Nanobody substitutions at a helical surface of ribonuclease VapC

The starting design is a 112-residue nanobody that sits against a mostly helical face of ribonuclease VapC from Alphaproteobacteria. All structures and binding effects described here are predicted by computation, not measured. Residues are numbered sequentially along each chain, without an antibody numbering scheme.

Target sequence: MTISTLVDTNVLIDILGPAEMDARRWSLAALKQTLADGPIVFSAIVWAELSKPSLGEDALARALAWLRPLCEDLPFSAAYPAGSAHNLYRMRGGRRERTLPDFLIGAHALVAGHRLLTRDPARYRSYFPGLNILSPETYPLGDD

Starting design: EVQLVESGGGLVQAGGSLRLSCVASGIDISANFIAWYRQPPGNERDWVATILDGFTMYADSVKGRFTVSRDNAKNTLYLQMNSLEPEDTATYYCWDLLHDIWGQGTLVTVSS

Modelled complex:
């Protein structure tokens, strides 16, 4: 049985940054597990968020090639659920700074039937209760 | 200056072994994302292996035959290649993400 996993931006940023981060250790272990479980998926939204002026697209692709990612466009059917979740978030007093991209990522994973891998599950859990989430809450590295 | 230098390539019979080295200067190999790539004659560069913080990953075509390791004291990345096959013939490069630099490469030729 294989499980496809869509990877959130924060997990990939942990891989691409400096070596000293405790978050990197978790993200590497989780990525290794998700690669063993089935295909890795990148949403177009995640790819856009990884761009930066100092890193060319080819270098980004090389850094992540070991994940053998399947790159997916955002399904049109994810758009309205993302918008609905975003409206609810704002009605509950949510701030604009961490806005629609997260909801598009969550909606993409939900409608396409992917598990979501993220270090920050709270917003996804609150606004996409049917979403299967892999996070430090559900995949702790152990007691040491 | 940041520099990567590969060595250890050569001609080897199918079934043989080689150990490649990538010596880094100007960067701390223990702290950075560094990977092995290879370019078969007339083809694009293909990913071979990655090591980051003790985590290792391998392309399916080399899994079980190749082992990546590093010696932090010598600032050197190694690729141990066992059970070599003619399709492993390529120029092997190491690559550093942070600076987006490649070494000059070392040629491995596997004869049948």
């Amino acid at each position: 049985m294989t499980i496809s996993t869509l990877v959130d931006t924060n997990v990939l940023i942990d891989i691409l940054g400096p070596a000293e981060m405790d978050a990197r250790r978790w993200s590497l272990a989780a990525l290794k597990q998700t690669l063993a479980d089935g295909p890795i998926v990148f949403s177009a939204i995640v790819w856009a968020e990884l761009s930066k002026p100092s890193l060319g697209e080819d270098a980004l692709a090389r850094a992540l090639a070991w994940l053998r990612p399947l790159c997916e466009d955002l399904p049109f059917s994810a758009a309205y659920p993302a918008g609905s979740a975003h409206n609810l978030y704002r009605m509950r007093g949510g701030r604009r700074e961490r806005t629609l991209p997260d909801f598009l990522i969550g909606a993409h994973a939900l409608v396409a039937g992917h598990r979501l891998l993220t270090r920050d599950p709270a917003r996804y859990r609150s606004y996409f209760p049917g979403l299967n989430i892999l996070s430090p809450e559900t995949y702790p590295l152990g007691d040491d | 200056e940041v520099q990567l230098v590969e060595s250890g390539g050569g001609l080897v019979q199918a079934g043989g072994s080689l150990r490649l080295s990538c010596v880094a200067s100007g960067i701390d190999i223990s702290a950075n994302f560094i990977a092995w790539y290879r370019q078969p004659p007339g083809n694009e560069r293909d990913w071979v292996a990655t090591i980051l913080d003790g985590f290792t990953m391998y392309a399916d075509s080399v899994k079980g035959r190749f082992t990546v390791s590093r010696d932090n004291a010598k600032n050197t990345l190694y690729l141990q290649m066992n059970s070599l096959e003619p399709e492993d013939t390529a120029t092997y490069y190491c690559w550093d993400l942070l600076h987006d630099i490649w070494g000059q490469g070392t040629l491995v030729t596997v004869s049948s």

The binder's Phe33, Trp47, Leu52, Phe55, Met57, Trp95 and Leu97 cover a largely nonpolar patch that includes the target's Ile15, Leu16, Leu28, Ala63 and Trp66. Around it, the binder's Asp53, Asp60 and Asp100 form salt bridges with the target's Arg24, Arg68 and Arg62, respectively. Framework residues Tyr37 and Trp102 also lie against Arg62, with Tyr37 hydrogen bonding to its backbone. Each trial alters the reference, meaning the best design so far, and is compared with it.

Trial 1 makes D100P in CDR3, where Asp100 pairs with the target's Arg62. The substitution is predicted to destabilize the complex severely and is dropped. No reliable binding arrangement emerges. Proline removes the charge and restricts the loop backbone, and either could be responsible.

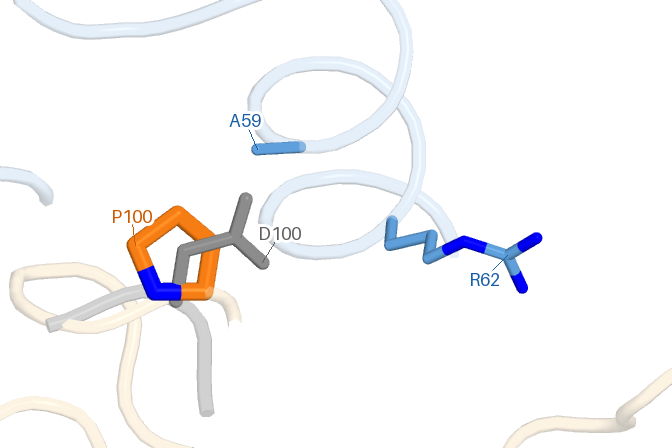
D100P beside the target's Ala59 and Arg62, with the old side chain in gray, the new one in orange and target residues in blue. Each close-up shows one of several predicted models, with close polar atoms joined by dashes; the text follows the consensus of the predictions, so the two can differ.

Trial 2 tests F33G. In CDR1, Phe33 rests against the target's Ile15, Ala63 and Trp66. The variant scores below the reference, so phenylalanine stays. Its placement on the target is uncertain, but removing the whole side chain probably leaves a hollow over the nonpolar patch.

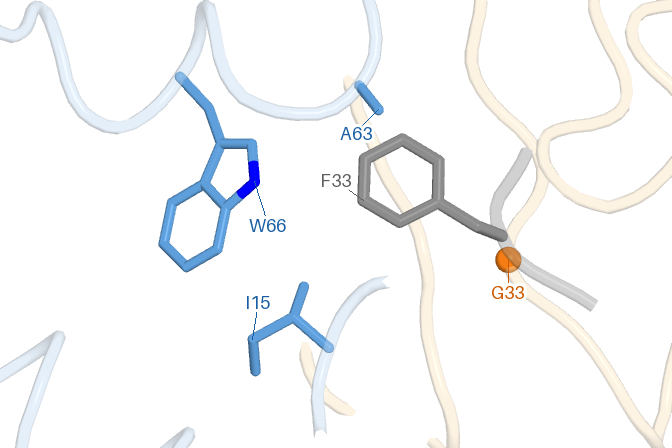
F33G with the target's Ile15, Ala63 and Trp66.

Trial 3 combines T50S, D53F and M57L in CDR2 with D100Y. Thr50 grazes the target's Trp66, Met57 lies against Leu35 and Trp66, and the aspartates pair with Arg24 and Arg62. Together the substitutions are predicted to diminish binding sharply, and none is kept. The variant cannot be placed with confidence. Losing the acidic partners of both arginines is a plausible cause, though the individual effects cannot be separated.

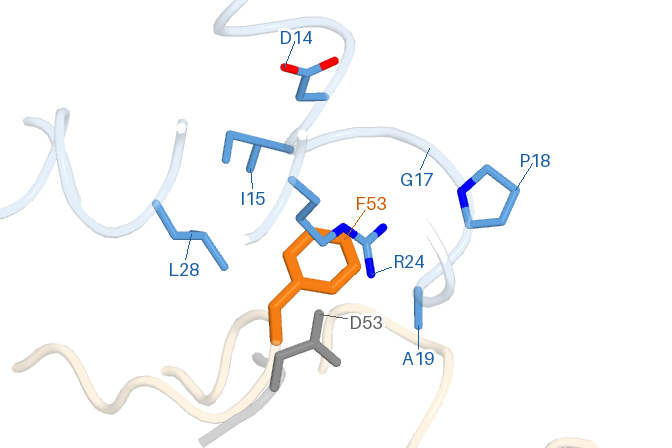
D53F laid onto the earlier design's pose, near the target's Ile15, Arg24 and Leu28.

Trial 4 introduces G54D at a CDR2 position with no lasting target contact. It is predicted to stabilize the complex, and the variant becomes the reference. Asp54 makes no consistent contact either, so the contacts do not explain the gain. Extra negative charge may suit this arginine-rich surface from a distance.

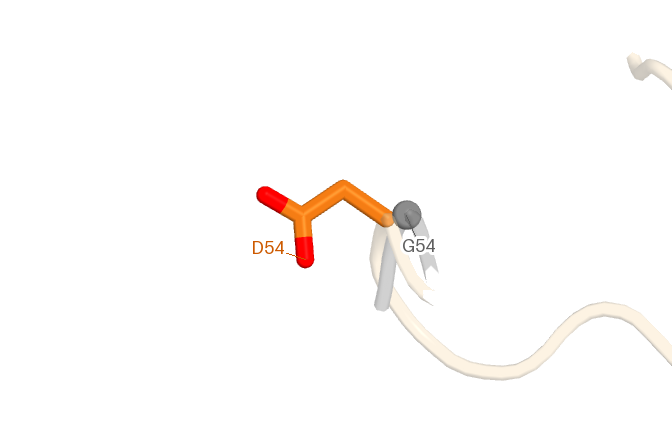
G54D, with no target residue close enough to be drawn.

Trial 5 makes M57E, replacing a methionine that in the current reference lies against the target's Trp66. This variant scores above the reference and takes its place. Glu57 still rests on Trp66, while the salt bridge from the binder's Asp60 to Arg68 disappears. No new contact accounts for the improvement. Glutamate may offer enough of a carbon stem to cover the tryptophan while bringing negative charge into the neighborhood of Arg68.

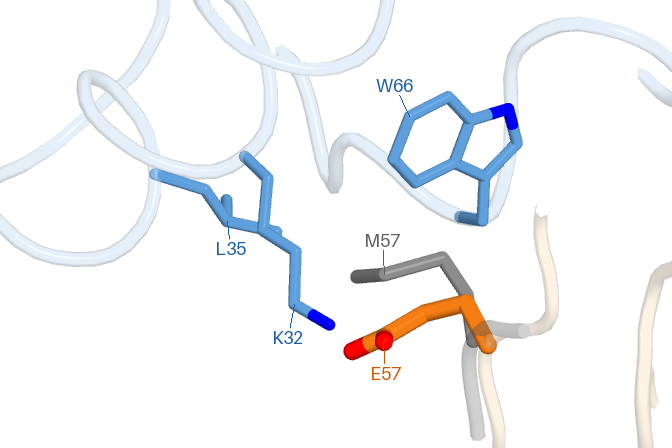
M57E with the target's Lys32, Leu35 and Trp66.

Trial 6 tries L97F in CDR3, where Leu97 nestles against the target's Leu16 and Ala63. Binding is predicted to diminish, and the substitution is not retained. Phe97 keeps those contacts and also reaches the target's Leu55 and Ala59, and the bridge between Asp60 and Arg68 returns. Touching more of the target evidently does not ensure a better design. The rigid ring may fit this spot less comfortably than leucine does.

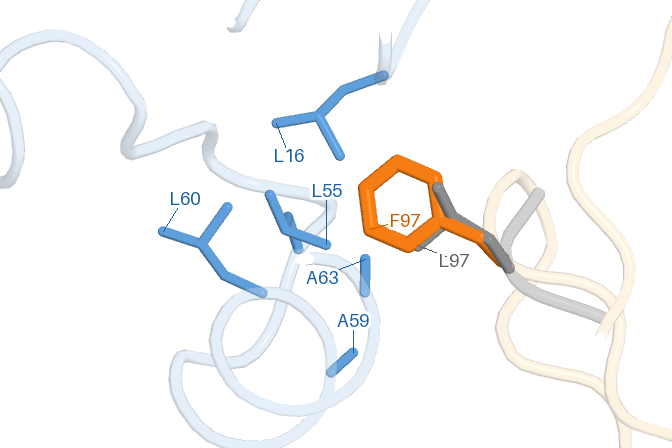
L97F among the target's Leu16, Leu55, Ala59 and Ala63.

Trial 7 brings together A31I, F33Y and D100V. Ala31 in CDR1 only brushes the target's Arg24, Phe33 touches Ile15 and Ala63, and Asp100 lies against Ala59 while pairing with Arg62. The combination scores far below the reference and is discarded. No dependable pose is found. Valine cannot make the salt bridge, and the added bulk and hydroxyl in CDR1 could also interfere, so no single substitution can be blamed.

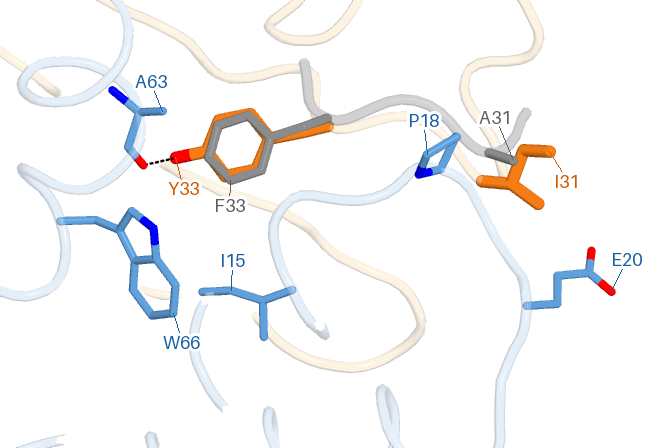
F33Y and A31I near the target's Ile15, Pro18, Ala63 and Trp66.

Trial 8 returns to Leu97 and its contacts with the target's Leu16 and Ala63, this time with L97H. The substitution is predicted to destabilize the complex, so leucine remains. His97 keeps both contacts and hydrogen bonds to the Leu16 backbone. Elsewhere, the binder's Glu57 and Tyr58 gain polar contacts with Arg68 and Phe33 reaches Trp66, but Phe33 and Leu52 both lose Ile15. Taken with L97F, this suggests that the site prefers an aliphatic side chain to a flat ring, even one that can hydrogen bond.

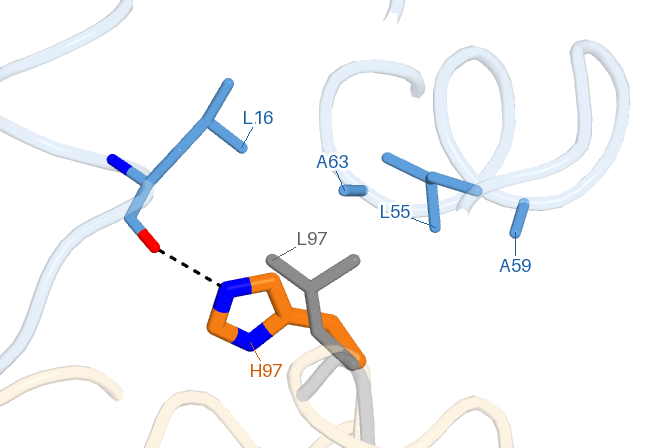
L97H among the target's Leu16, Leu55, Ala59 and Ala63.

Trial 9 changes CDR1 with D28I, A31G and F33L. Asp28 has no regular partner on the target, Ala31 skims Arg24, and Phe33 touches Ile15 and Ala63. The set is predicted to boost binding, and all three substitutions carry forward. Ile28 stays clear of the target, Gly31 still skims Arg24, and Leu33 keeps only Ala63. The binder's Trp47 gains contact with Ala65 and Thr50 with Trp66, although its Lys63 comes near the like-charged Arg68. Smaller CDR1 side chains may let the neighboring surface settle closer, but the credit belongs to the group.

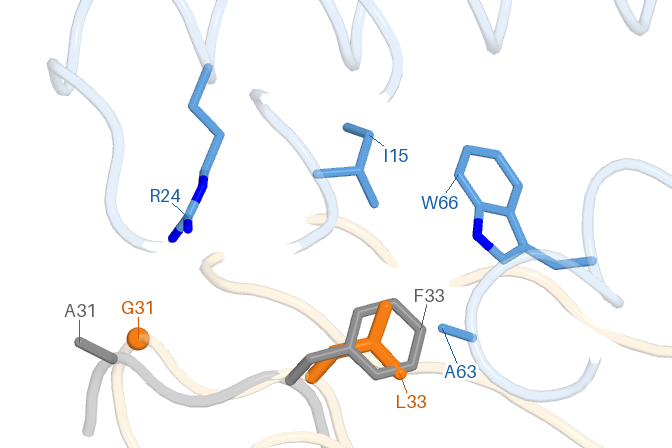
F33L and A31G with the target's Ile15, Arg24, Ala63 and Trp66.

Trial 10 makes L52T in CDR2, where Leu52 lies against the target's Ile15, Arg24 and Leu28. The result scores below the reference and is set aside. Thr52 hydrogen bonds to Arg24 but gives up leucine's nonpolar contacts. The binder's Phe55 also loses Leu28, while Asp53 picks it up and Glu57 comes to rest on Arg68. The hydrogen bond probably does not repay the lost hydrophobic cover.

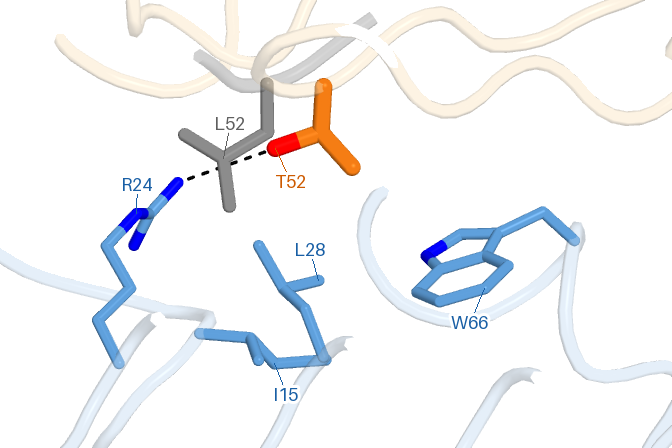
L52T with the target's Ile15, Arg24, Leu28 and Trp66.

Trial 11 combines L33F, D53Y, F55Y and L97V. Leu33 touches the target's Ala63, Asp53 pairs with Arg24, Phe55 in CDR2 covers Leu28, Lys32 and Trp66, and Leu97 meets Leu16 and Ala63. A large drop in binding is predicted, and the reference stands. The variant has no trustworthy pose. As in trial 3, an aromatic residue replaces the acidic partner of Arg24, which may matter, though the other substitutions disturb the nonpolar patch too.

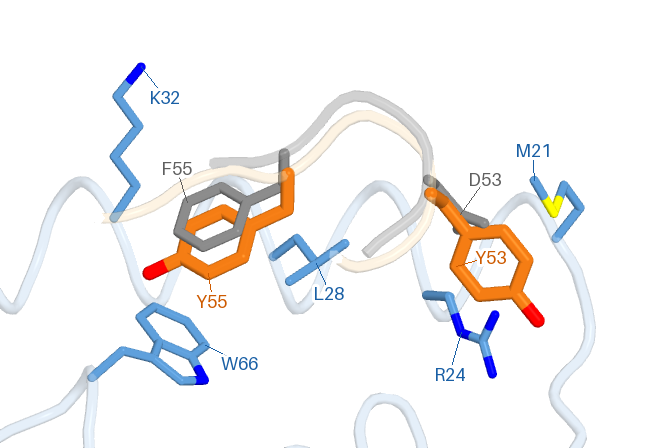
F55Y and D53Y laid onto the earlier design's pose, near the target's Arg24, Leu28, Lys32 and Trp66.

Trial 12 tests F55L, Y58N and L97V. Phe55 spans the target's Leu28, Lys32 and Trp66, Tyr58 in CDR2 makes only slight contact with Arg68, and Leu97 touches Leu16 and Ala63. This variant scores far below the reference and is not kept. The binder's Leu55 no longer reaches Leu28 and Val97 falls short of Leu16, while Asn58 makes a backbone hydrogen bond with Arg68. Asp53 gains Leu28, but Trp47 loses Ala65 and Leu52 loses Arg24. Shrinking several side chains at once may loosen the fit across the interface.

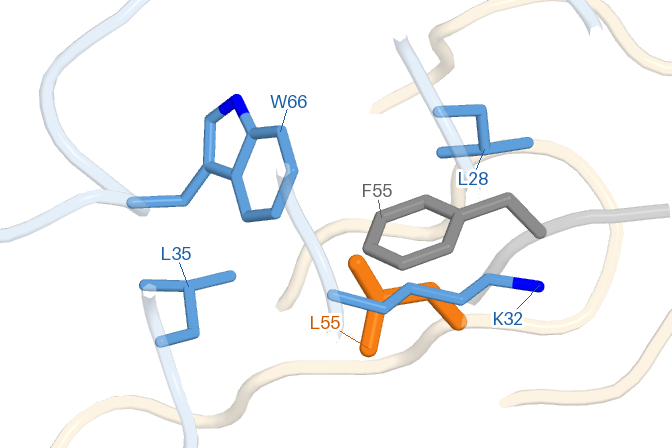
F55L with the target's Leu28, Lys32, Leu35 and Trp66.

Trial 13 reverses a charge with E57R, at the position where Glu57 rests on the target's Trp66. It is predicted to destabilize the complex strongly, so glutamate stays. Arg57 touches Leu35 and Trp66 and hydrogen bonds to the Trp66 backbone, but it also puts positive charge close to Arg68. Among other shifts, the binder's Leu33 trades Ala63 for Trp66 and its Lys63 moves away from Arg68. Repulsion from Arg68 likely outweighs the new contacts, which fits the order of glutamate over methionine and over arginine here.

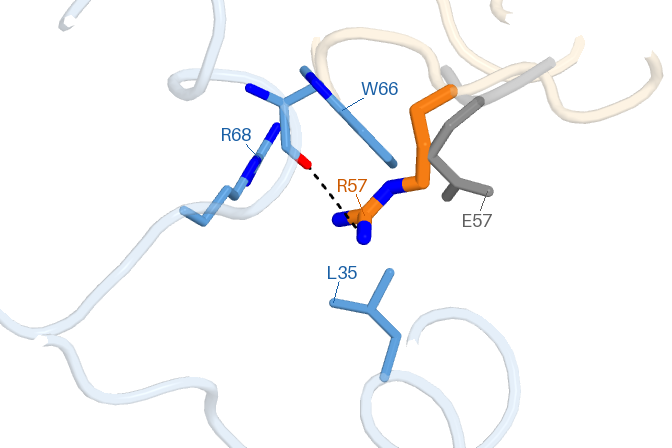
E57R beside the target's Leu35, Trp66 and Arg68.

Trial 14 joins G31L, F55Y and W95G. Gly31 lightly touches the target's Arg24, Phe55 covers Leu28, Lys32 and Trp66, and Trp95 in CDR3 lies across Ala59, Arg62 and Ala63. The three are predicted to diminish binding greatly and are dropped. How the variant sits is unresolved. Removing the broad tryptophan ring is a likely contributor, although it is not tested alone.

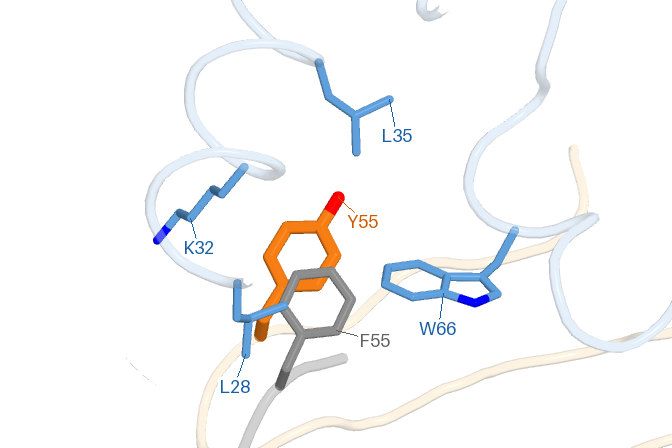
F55Y with the target's Leu28, Lys32, Leu35 and Trp66.

Trial 15 makes F55M, E57L and W95Y. Phe55 and Glu57 both touch the target's Trp66, with Phe55 extending to Leu28 and Lys32, while Trp95 covers Ala59, Arg62 and Ala63. The variant scores far below the reference, which is retained. No convincing pose results. The loss of negative charge at position 57 and the smaller ring at position 95 are both possible reasons.

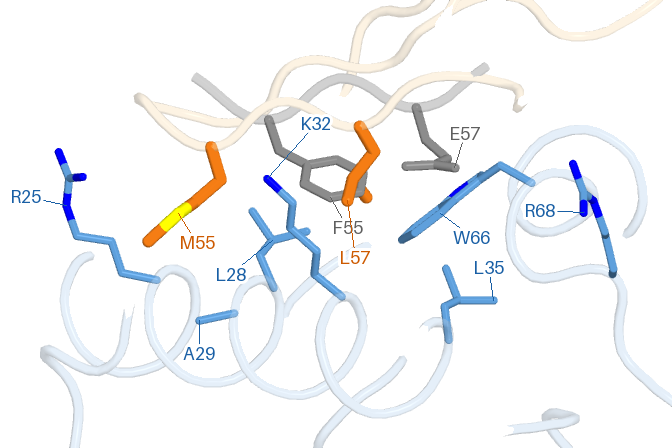
F55M and E57L near the target's Leu28, Lys32, Trp66 and Arg68.

Trial 16 combines S30K, F55L, T56R and L98K. Phe55 lies against the target's Leu28, Lys32 and Trp66, whereas Ser30, Thr56 and Leu98, in CDR1, CDR2 and CDR3 respectively, have no persistent target contact. The set is predicted to stabilize the complex and becomes the reference. The binder's Leu55 keeps all of phenylalanine's partners, and the new basic residues stay off the target. The contacts do not explain the gain, and no one substitution can be credited. F55L also appears in trial 12, so that loss probably depends on the substitutions accompanying it.

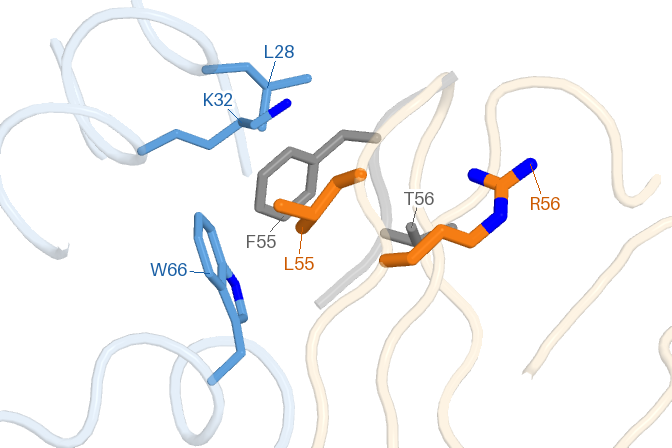
F55L and T56R with the target's Leu28, Lys32 and Trp66.

The best design overall is the one from trial 16, which carries D28I, S30K, A31G, F33L, G54D, F55L, T56R, M57E and L98K. It scores far above the starting design, and its interface is predicted with confidence. All the original salt bridges are present, and the binder's Gly31 and Tyr58 make backbone hydrogen bonds with Arg24 and Arg68, respectively.

Final design: EVQLVESGGGLVQAGGSLRLSCVASGIIIKGNLIAWYRQPPGNERDWVATILDDLREYADSVKGRFTVSRDNAKNTLYLQMNSLEPEDTATYYCWDLKHDIWGQGTLVTVSS

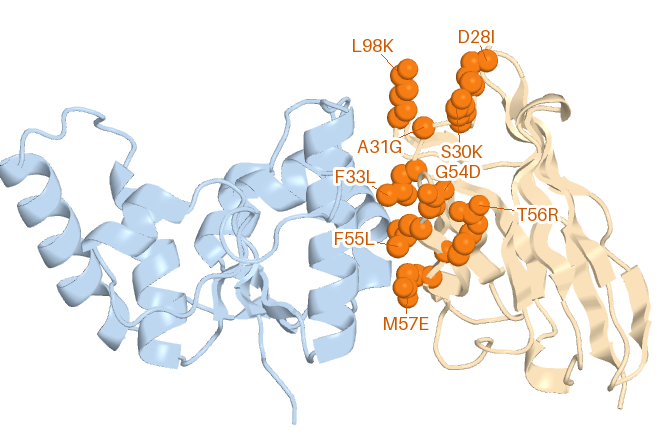
The whole final complex, with the target in pale blue, the binder in pale orange and side chains that differ from the start as orange spheres.

Against this target, the predictions favor a snug nonpolar center with acidic residues around it. On the binder, leucine suits position 52 against the target's Leu28 and position 97 against Leu16 and Ala63. Position 33 accommodates leucine or phenylalanine over Ala63, and position 55 accommodates either over Leu28, Lys32 and Trp66. Trp95 is worth keeping across Ala59, Arg62 and Ala63, although it was only replaced in combinations. The framework's Tyr37, Trp47 and Trp102 complete the interface but were never varied.

At the edges, the predictions favor the binder's Asp100 facing Arg62, Asp53 facing Arg24, Glu57 on Trp66 and Asp60 facing Arg68, along with aspartate at the noncontacting position 54. Every variant that loses Asp53 or Asp100 fares much worse, though only D100P does so as a single substitution. The changes to avoid are proline at 100, glycine at 33, threonine at 52, a ring at 97 and arginine at 57. Positive charge appears tolerated at positions 30, 56 and 98, which stay off the target. An extra contact or hydrogen bond is no guarantee of better predicted binding, particularly when it costs hydrophobic cover or brings like charges together.